# Interface mutations in an antibody Fv against a Marinifilum helix-turn-helix protein

The starting design was an antibody Fv modelled against a largely helical surface of a helix-turn-helix type 11 domain-containing protein from Marinifilum. All structures and outcomes were computed, and none was measured.

Target sequence (possibly a single domain): MNYEEFLKRMIYLKELIEKERTGTPEELANKLHISKSSVYRSINLLKNVGIPVDYSRAKGSYYLKKKKD

Starting design: VH: QVQLVQSGAEVKKPGASVKVSCKASGYDFTWSVMHWVRQAPGQGLEWVGWIFPLFGITFYAQKFRGRVTMTRDTSISTAYMELSRLRSDDTAVYYCARAYLTSTESYMDYWGRGTLVTVSS VL: QAVLTQPPSVSGAPGQRVTISCTGSSSNIGAGNDVHWYQQLPGTAPKLLIYGNNKRPSGVPDRFSGSKSGTSASLAITGLQAEDEADYYCQSLDNLDDSQVFGGGTQLTVL

Backbone model:
């Protein structure tokens, strides 16, 4: 596995989530040049380390839930 | 106002271990890779490895695998590099350096002032 | 463990132009990986000088420039000044083992 490619992809994902510009899971998979299942794994990695990511059908994007304490 | 503040100089005997710290401020510590680079007296720069603090993922230069451990404490924005079984040729200044890492770019944009580690009998 | 090759030393008079070469291989610079340059003034930590082959961070004068071609890169310094006397390092990614590799360093002397 090329760790630098993984890190760059995760940082791009973070940038897209912050801007609410990921699109749907399929659109995000296309942006990241990975499978849709890899998108779900990437999102779960963020959740597992405590990043409050959720999906909004209204926005058509992943987003960061409200400010934490 | 990115700052990387490193721990003070260390004097060690061969066979000991040393742990150098690097406290970061002025940026999102968890999302920026931290490199460790060393420089022996009168010599060039030698990359030791990096840590990605968010996940605690590390990657070490082949030369140091088995002797180096990089860790972090995200609650105090501090990275650590521990080098074990020290030899006299491990005498060097050890730098931490932040990676400017975006989806498209990767380079070391801010450096600590260095920590001199001297290994002598 | 790959190394980028730099001349050990270069010199120039004030006002002159000097260049510092950085030669890599097909696994690093020749693979299309970016080259970055660092300046190390005596007794100080390295400082980013050029990134992404030819880009200058804020505060670096435009008399510093970089280029890359094939397996090599070059740092050019025009209008040489006494304060440019320093060590200069190139750096790139090596695809064989995903390591960061530095050049051996070049000592610039201003005559």
């Amino acid at each position: 596995m090329n760790y630098e490619e993984f890190l760059k992809r995760m940082i791009y994902l973070k940038e897209l989530i912050e801007k609410e510009r990921t699109g749907t899971p399929e659109e995000l998979a296309n942006k990241l040049h990975i499978s849709k299942s890899s998108v779900y794994r990437s999102i779960n990695l963020l959740k597992n380390v405590g990043i409050p990511v959720d999906y909004s059908r209204a926005k058509g994007s992943y987003y960061l839930k409200k400010k934490k304490d | 106002q990115v700052q990387l503040v490193q721990s003070g100089a260390e004097v060690k005997k061969p066979g000991a271990s040393v742990k150098v710290s690097c406290k970061a401020s002025g940026y999102d510590f968890t999302w920026s890779v931290m490199h460790w680079v060393r420089q022996a007296p009168g010599q060039g720069l030698e990359w030791v490895g990096w840590i990605f603090p968010l996940f605690g993922i590390t990657f070490y230069a082949q030369k140091f695998r088995g002797r180096v451990t990089m860790t972090r404490d995200t609650s105090i924005s501090t990275a650590y590099m521990e080098l074990s079984r020290l030899r006299s040729d491990d005498t060097a200044v050890y730098y931490c350096a932040r990676a400017y890492l975006t989806s498209t770019e990767s380079y070391m944009d801010y450096w600590g002032r260095g920590t001199l580690v001297t290994v002598s009998s | 463990q790959a190394v980028l090759t730099q001349p050990p030393s270069v010199s120039g008079a004030p006002g002159q132009r000097v260049t510092i070469s950085c030669t890599g291989s097909s696994s690093n610079i020749g693979a299309g990986n970016d080259v970055h340059w660092y300046q190390q003034l005596p007794g100080t930590a390295p400082k980013l000088l050029i990134y992404g082959n030819n880009k200058r961070p804020s505060g670096v004068p435009d008399r510093f420039s970089g280029s890359k071609s094939g397996t090599s890169a070059s740092l050019a310094i025009t209008g040489l000044q006494a304060e440019d006397e320093a060590d200069y390092y190139c750096q790139s990614l090596d695809n064989l083992d995903d390591s960061q590799v530095f050049g051996g360093g070049t000592q610039l002397t201003v005559l």

Binder residues carry H: (heavy chain) or L: (light chain), and target residues have no prefix. Numbering is sequential along each chain and follows no antibody scheme.

The heavy chain formed the interface. In CDR-H1, H:Trp31 lay against Met10, Ile11, Lys14 and Leu46. In CDR-H2, H:Trp50, H:Phe52, H:Ile57 and H:Phe59 gathered around Tyr3 and Leu7, while H:Leu54 and H:Phe55 together covered Met10, Leu45, Val49 and Ile51. In CDR-H3, H:Leu101 met Leu7, Lys8 and Ile11, H:Ser103 touched Tyr12, and H:Ser106 hydrogen-bonded to Glu4.

## 1. H:L54A/H:I57L/H:A99Y

The candidate H:L54A/H:I57L/H:A99Y was predicted to be strongly beneficial and became the baseline. Whereas H:Ala99 had made no lasting contact, H:Tyr99 reached Glu4 and hydrogen-bonded to it, a natural pairing of hydroxyl and carboxylate. H:Ala54 gave up Ile51 and only grazed Val49, and H:Leu57 met Phe6 in place of Tyr3. The new bond plausibly helped, although the mutations were not separated here.

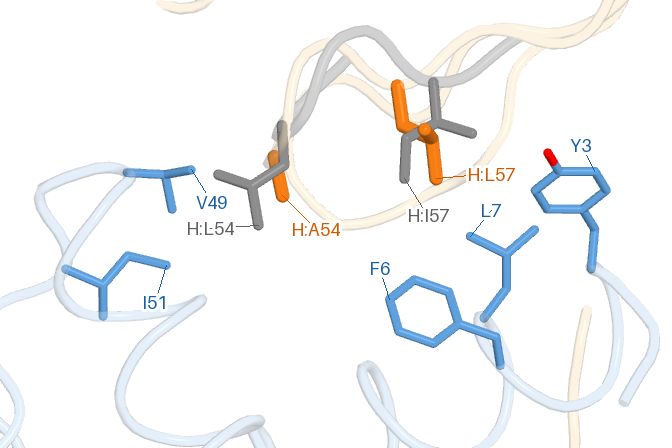
H:I57L and H:L54A, with old side chains in gray, new ones in orange, and target residues Tyr3, Phe6, Leu7, Val49 and Ile51 in blue. Here and below, any dashes link polar atoms that lie close in one sampled model; the discussion ignores those that don't recur across predictions.

## 2. H:W31Q/H:A54L/H:S106Y

With H:W31Q/H:A54L/H:S106Y, predicted binding was much weaker, and the baseline stood. The candidate could not be placed reliably on the target, so its contacts were unknown. Polar glutamine may have been a poor substitute for the indole that had covered Ile11, Lys14, Leu46 and Ile51, but the two enlarged side chains could also have contributed.

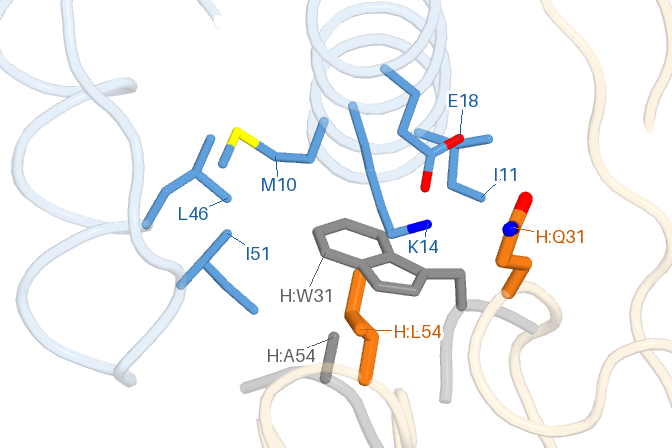
H:W31Q and H:A54L with target residues Met10, Ile11, Lys14, Glu18, Leu46 and Ile51.

## 3. H:W31F/H:W50Y/H:S103Y

Predicted binding was improved by H:W31F/H:W50Y/H:S103Y, and all three mutations were carried forward. H:Phe31 kept the tryptophan's mostly hydrophobic partners and added Met10. H:Tyr50 traded packing against Tyr3 and Leu7 for hydrogen bonds to Asn2 and the Tyr3 backbone. H:Tyr103 rested on Lys8 and Tyr12, where serine had only brushed Lys8. Each ring appeared to suit its site, though none could be credited alone.

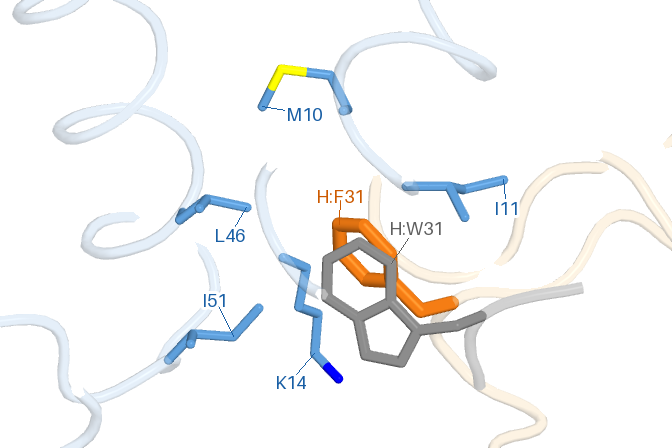
H:W31F beside target residues Met10, Ile11, Lys14, Leu46 and Ile51.

## 4. H:F55I/H:T58W/H:Y99K

The combination H:F55I/H:T58W/H:Y99K was predicted to be highly deleterious and was dropped. H:Ile55 retained Phe6, Leu45 and Val49 but fell short of Leu7 and Met10, and H:Trp58 hardly reached Tyr3. H:Lys99 replaced the hydrogen bond to Glu4 with a salt bridge. That pairing apparently could not offset the thinner hydrophobic packing and the loss of the H:Tyr50 hydrogen bonds.

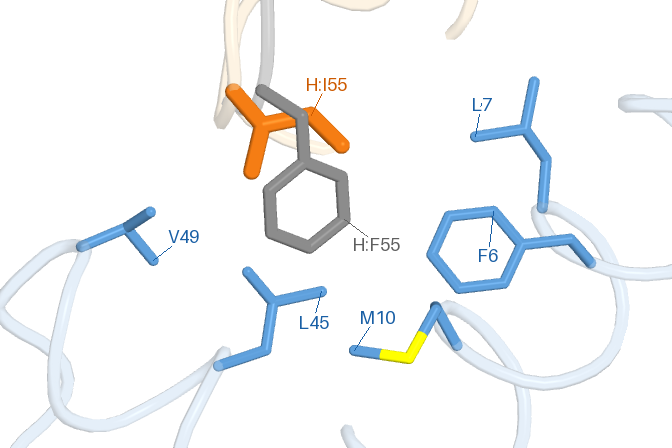
H:F55I with target residues Phe6, Leu7, Met10, Leu45 and Val49.

## 5. H:Y50L/H:L57I/H:T58I

For H:Y50L/H:L57I/H:T58I, predicted binding was greatly reduced, leaving the baseline in place. H:Leu50 lay against Tyr3 but had no hydroxyl with which to bond to its backbone or to Asn2. H:Ile57 kept only Phe6, H:Ile58 made no stable contact, and H:Phe55 lost Phe6 and Leu7. A looser hold on the target's N-terminal end was a likely cause.

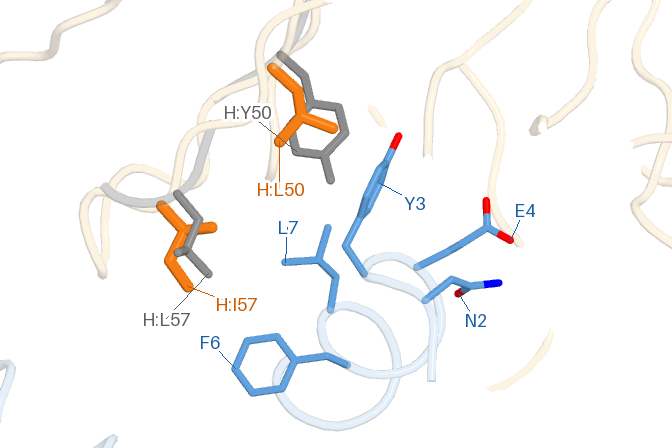
H:Y50L and H:L57I near target residues Asn2, Tyr3, Glu4, Phe6 and Leu7.

## 6. H:Y50W/H:L57F/L:D98S

Predicted binding was far weaker with H:Y50W/H:L57F/L:D98S, which was not kept. H:Trp50 returned to Tyr3 and Leu7 without the tyrosine's hydrogen bonds, and H:Phe57 touched Phe6 but not Tyr3. Asn2 also lost its contacts with L:Asp98 and H:Phe59. Larger rings seemingly did not compensate for disengaging the N-terminal loop.

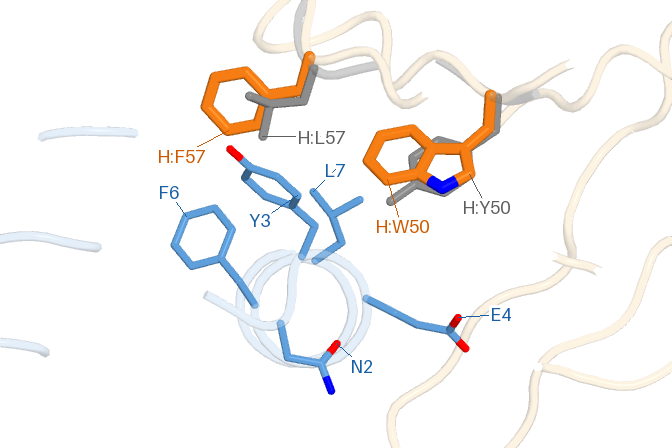
H:Y50W and H:L57F with target residues Asn2, Tyr3, Glu4, Phe6 and Leu7.

## 7. H:F55R/H:Y103F/L:D98S

The candidate H:F55R/H:Y103F/L:D98S was predicted to be severely deleterious and was discarded. No dependable binding mode emerged. H:Phe55 had sat among Phe6, Leu7, Met10, Leu45 and Val49, where a charged arginine would probably be costly to bury. The effects of removing the H:Tyr103 hydroxyl and the L:Asp98 carboxylate remained unresolved.

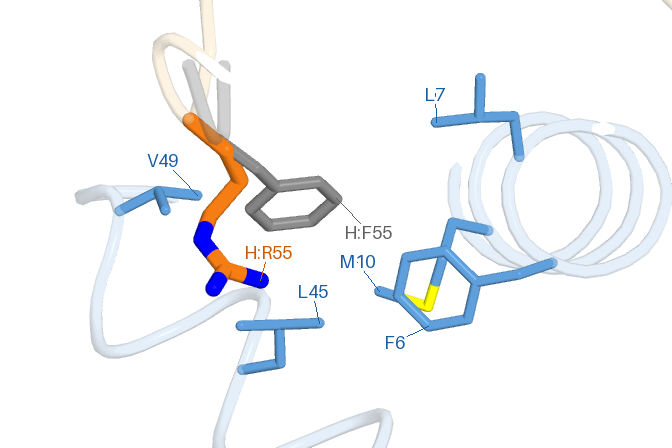
H:F55R with target residues Phe6, Leu7, Met10, Leu45 and Val49.

## 8. H:F31V/H:Y50T/H:F52V

After H:F31V/H:Y50T/H:F52V, predicted binding was sharply reduced, and the baseline was retained. The modelled complex was too uncertain to assign contacts. Three aromatic side chains had become short, branched ones, presumably unable to reach Asn2 or cover the nonpolar surface around Leu7, Ile11 and Leu46.

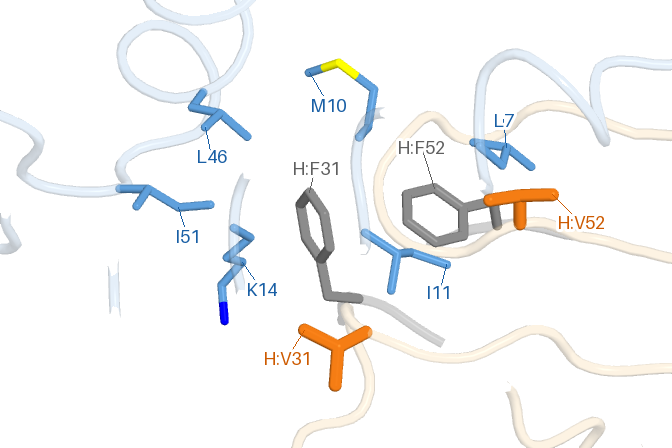
H:F31V and H:F52V laid onto the earlier design's pose, with target residues Leu7, Met10, Ile11, Lys14, Leu46 and Ile51.

## 9. L:L93K

The single mutation L:L93K was predicted to be beneficial and entered the baseline. In CDR-L3, L:Leu93 had made no persistent contact, and L:Lys93 only skimmed Asn2 and Glu4. A positive charge near Glu4 may have helped, but such slight contacts did not fully explain the gain.

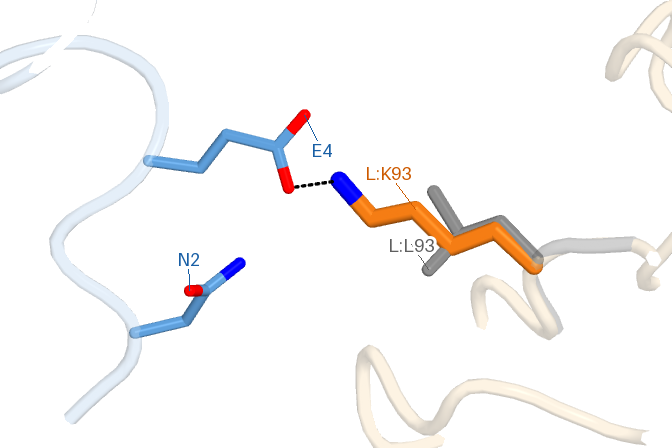
L:L93K near target residues Asn2 and Glu4.

## 10. H:L57I

On its own, H:L57I was predicted to be roughly neutral, so leucine stayed. H:Ile57 kept Tyr3 and Phe6 and added Leu7, while L:Asp98 gained a hydrogen bond to Asn2. These additions brought no clear advantage, suggesting that either aliphatic isomer suited the two target rings.

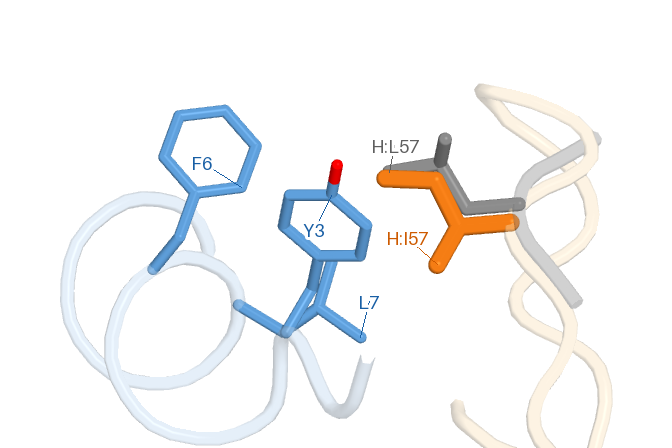
H:L57I beside target residues Tyr3, Phe6 and Leu7.

## 11. H:L101P

With H:L101P, predicted binding was much weaker, and the mutation was rejected. H:Leu101 had spanned Glu4, Leu7, Lys8 and Ile11 along one helix face, whereas proline made only glancing contact with Ile11 and Glu15. H:Tyr99 also lost its hold on Glu4. Besides removing packing, proline's constrained backbone may have reshaped CDR-H3.

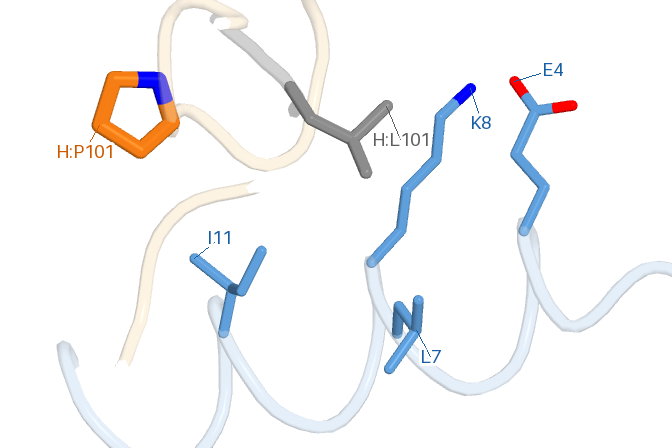
H:L101P with target residues Glu4, Leu7, Lys8 and Ile11.

## 12. H:F31I/H:L57S/H:T58L

Together, H:F31I/H:L57S/H:T58L were predicted to be strongly deleterious, and none was carried forward. The binder found no well-defined position on the target. Isoleucine may have covered the patch around Met10 and Leu46 less fully than a ring, and serine offered little nonpolar surface for Tyr3 and Phe6.

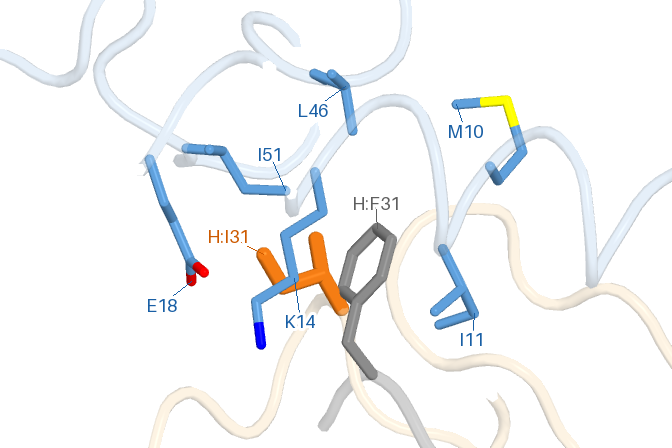
H:F31I with target residues Met10, Ile11, Lys14, Glu18, Leu46 and Ile51.

## 13. H:Y50F/H:F52L/H:F55G

Predicted binding was greatly reduced by H:Y50F/H:F52L/H:F55G, so the baseline held. Without a trustworthy pose, the cause could only be inferred. CDR-H2 had simultaneously lost the hydroxyl facing Asn2, the ring over Leu7 and Ile11, and the entire side chain that bridged Phe6 and Met10 to Leu45 and Val49.

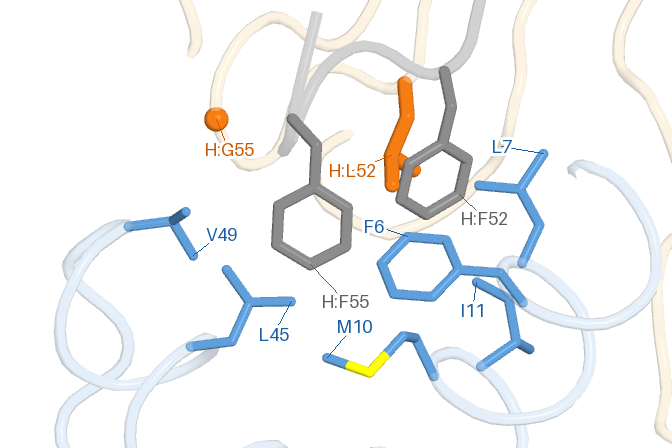
H:F55G and H:F52L with target residues Phe6, Leu7, Met10, Ile11, Leu45 and Val49.

## 14. H:F31K/H:Y103L/L:K93W

The set H:F31K/H:Y103L/L:K93W was predicted to be highly deleterious and was not adopted. The binder shifted, and H:Lys31 formed a salt bridge with Glu15 instead of covering the phenylalanine's hydrophobic patch. H:Leu103 exchanged packing against Lys8 and Tyr12 for a backbone hydrogen bond to Lys8, while L:Trp93 met Tyr3. The H:Tyr50 hydrogen bonds and a salt bridge from H:Asp28 to Lys14 disappeared. The losses apparently outweighed the new contacts.

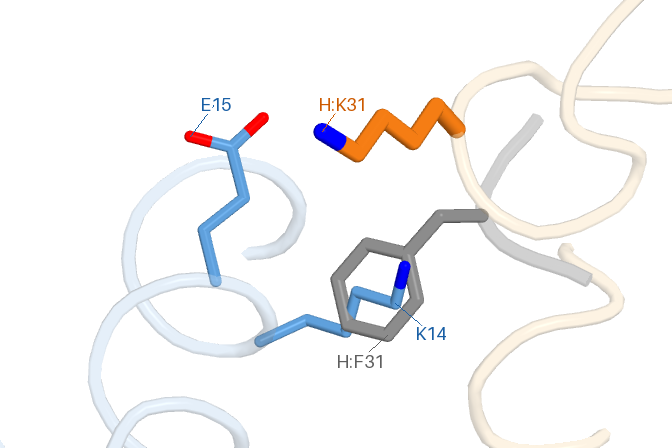
H:F31K with target residues Lys14 and Glu15, the old binder laid onto the new pose.

## 15. H:D28I

Predicted binding was weaker with H:D28I, and aspartate was retained. In CDR-H1, H:Asp28 had paired with Lys14 while lying near the similarly charged Glu18. Isoleucine scarcely touched Lys14, and H:Tyr99 lost its packing against Glu4. The salt bridge therefore seemed worth more than any relief from repulsion.

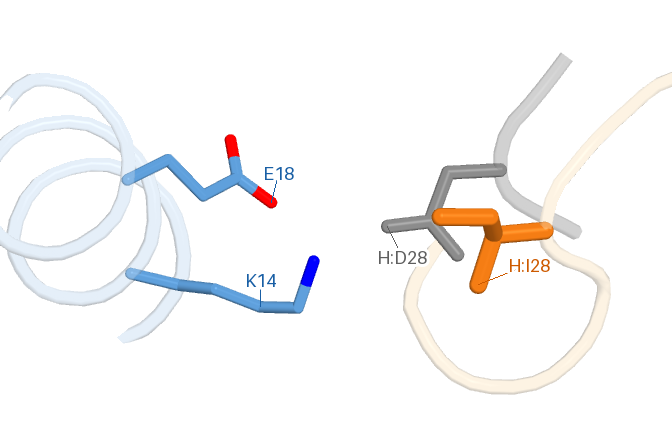
H:D28I near target residues Lys14 and Glu18.

## The final design and what the predictions favored

The best design was candidate 9, carrying H:W31F/H:W50Y/H:L54A/H:I57L/H:A99Y/H:S103Y/L:L93K. Its predicted binding was far stronger than that of the starting design, and its interface was modelled with confidence.

Final design: VH: QVQLVQSGAEVKKPGASVKVSCKASGYDFTFSVMHWVRQAPGQGLEWVGYIFPAFGLTFYAQKFRGRVTMTRDTSISTAYMELSRLRSDDTAVYYCARYYLTYTESYMDYWGRGTLVTVSS VL: QAVLTQPPSVSGAPGQRVTISCTGSSSNIGAGNDVHWYQQLPGTAPKLLIYGNNKRPSGVPDRFSGSKSGTSASLAITGLQAEDEADYYCQSKDNLDDSQVFGGGTQLTVL

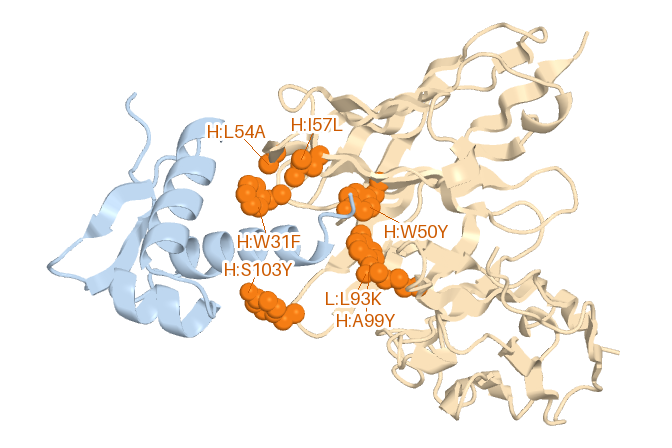
The whole final complex, with the target in pale blue, the binder in pale orange, and side chains that differ from the start as orange spheres.

The predictions favored broad hydrophobic cover of the target's helices. Aromatic rings at H:31, H:52 and H:55 covered the surface around Leu7, Met10, Ile11, Leu46 and Val49. Leucine at H:101 and tyrosine at H:103 extended that cover to Lys8 and Tyr12, and either leucine or isoleucine served at H:57.

Around this core, they favored polar partners: tyrosine at H:50 for Asn2 and the Tyr3 backbone, tyrosine at H:99 for Glu4, lysine nearby at L:93, and aspartate at H:28 for Lys14.

They disfavored proline at H:101 and replacing the H:28 acid with isoleucine, each tested alone. Candidates that replaced the core rings with smaller or charged side chains, or gave up H:Tyr50, also fared poorly even when new salt bridges formed, although that evidence came only from combined mutations.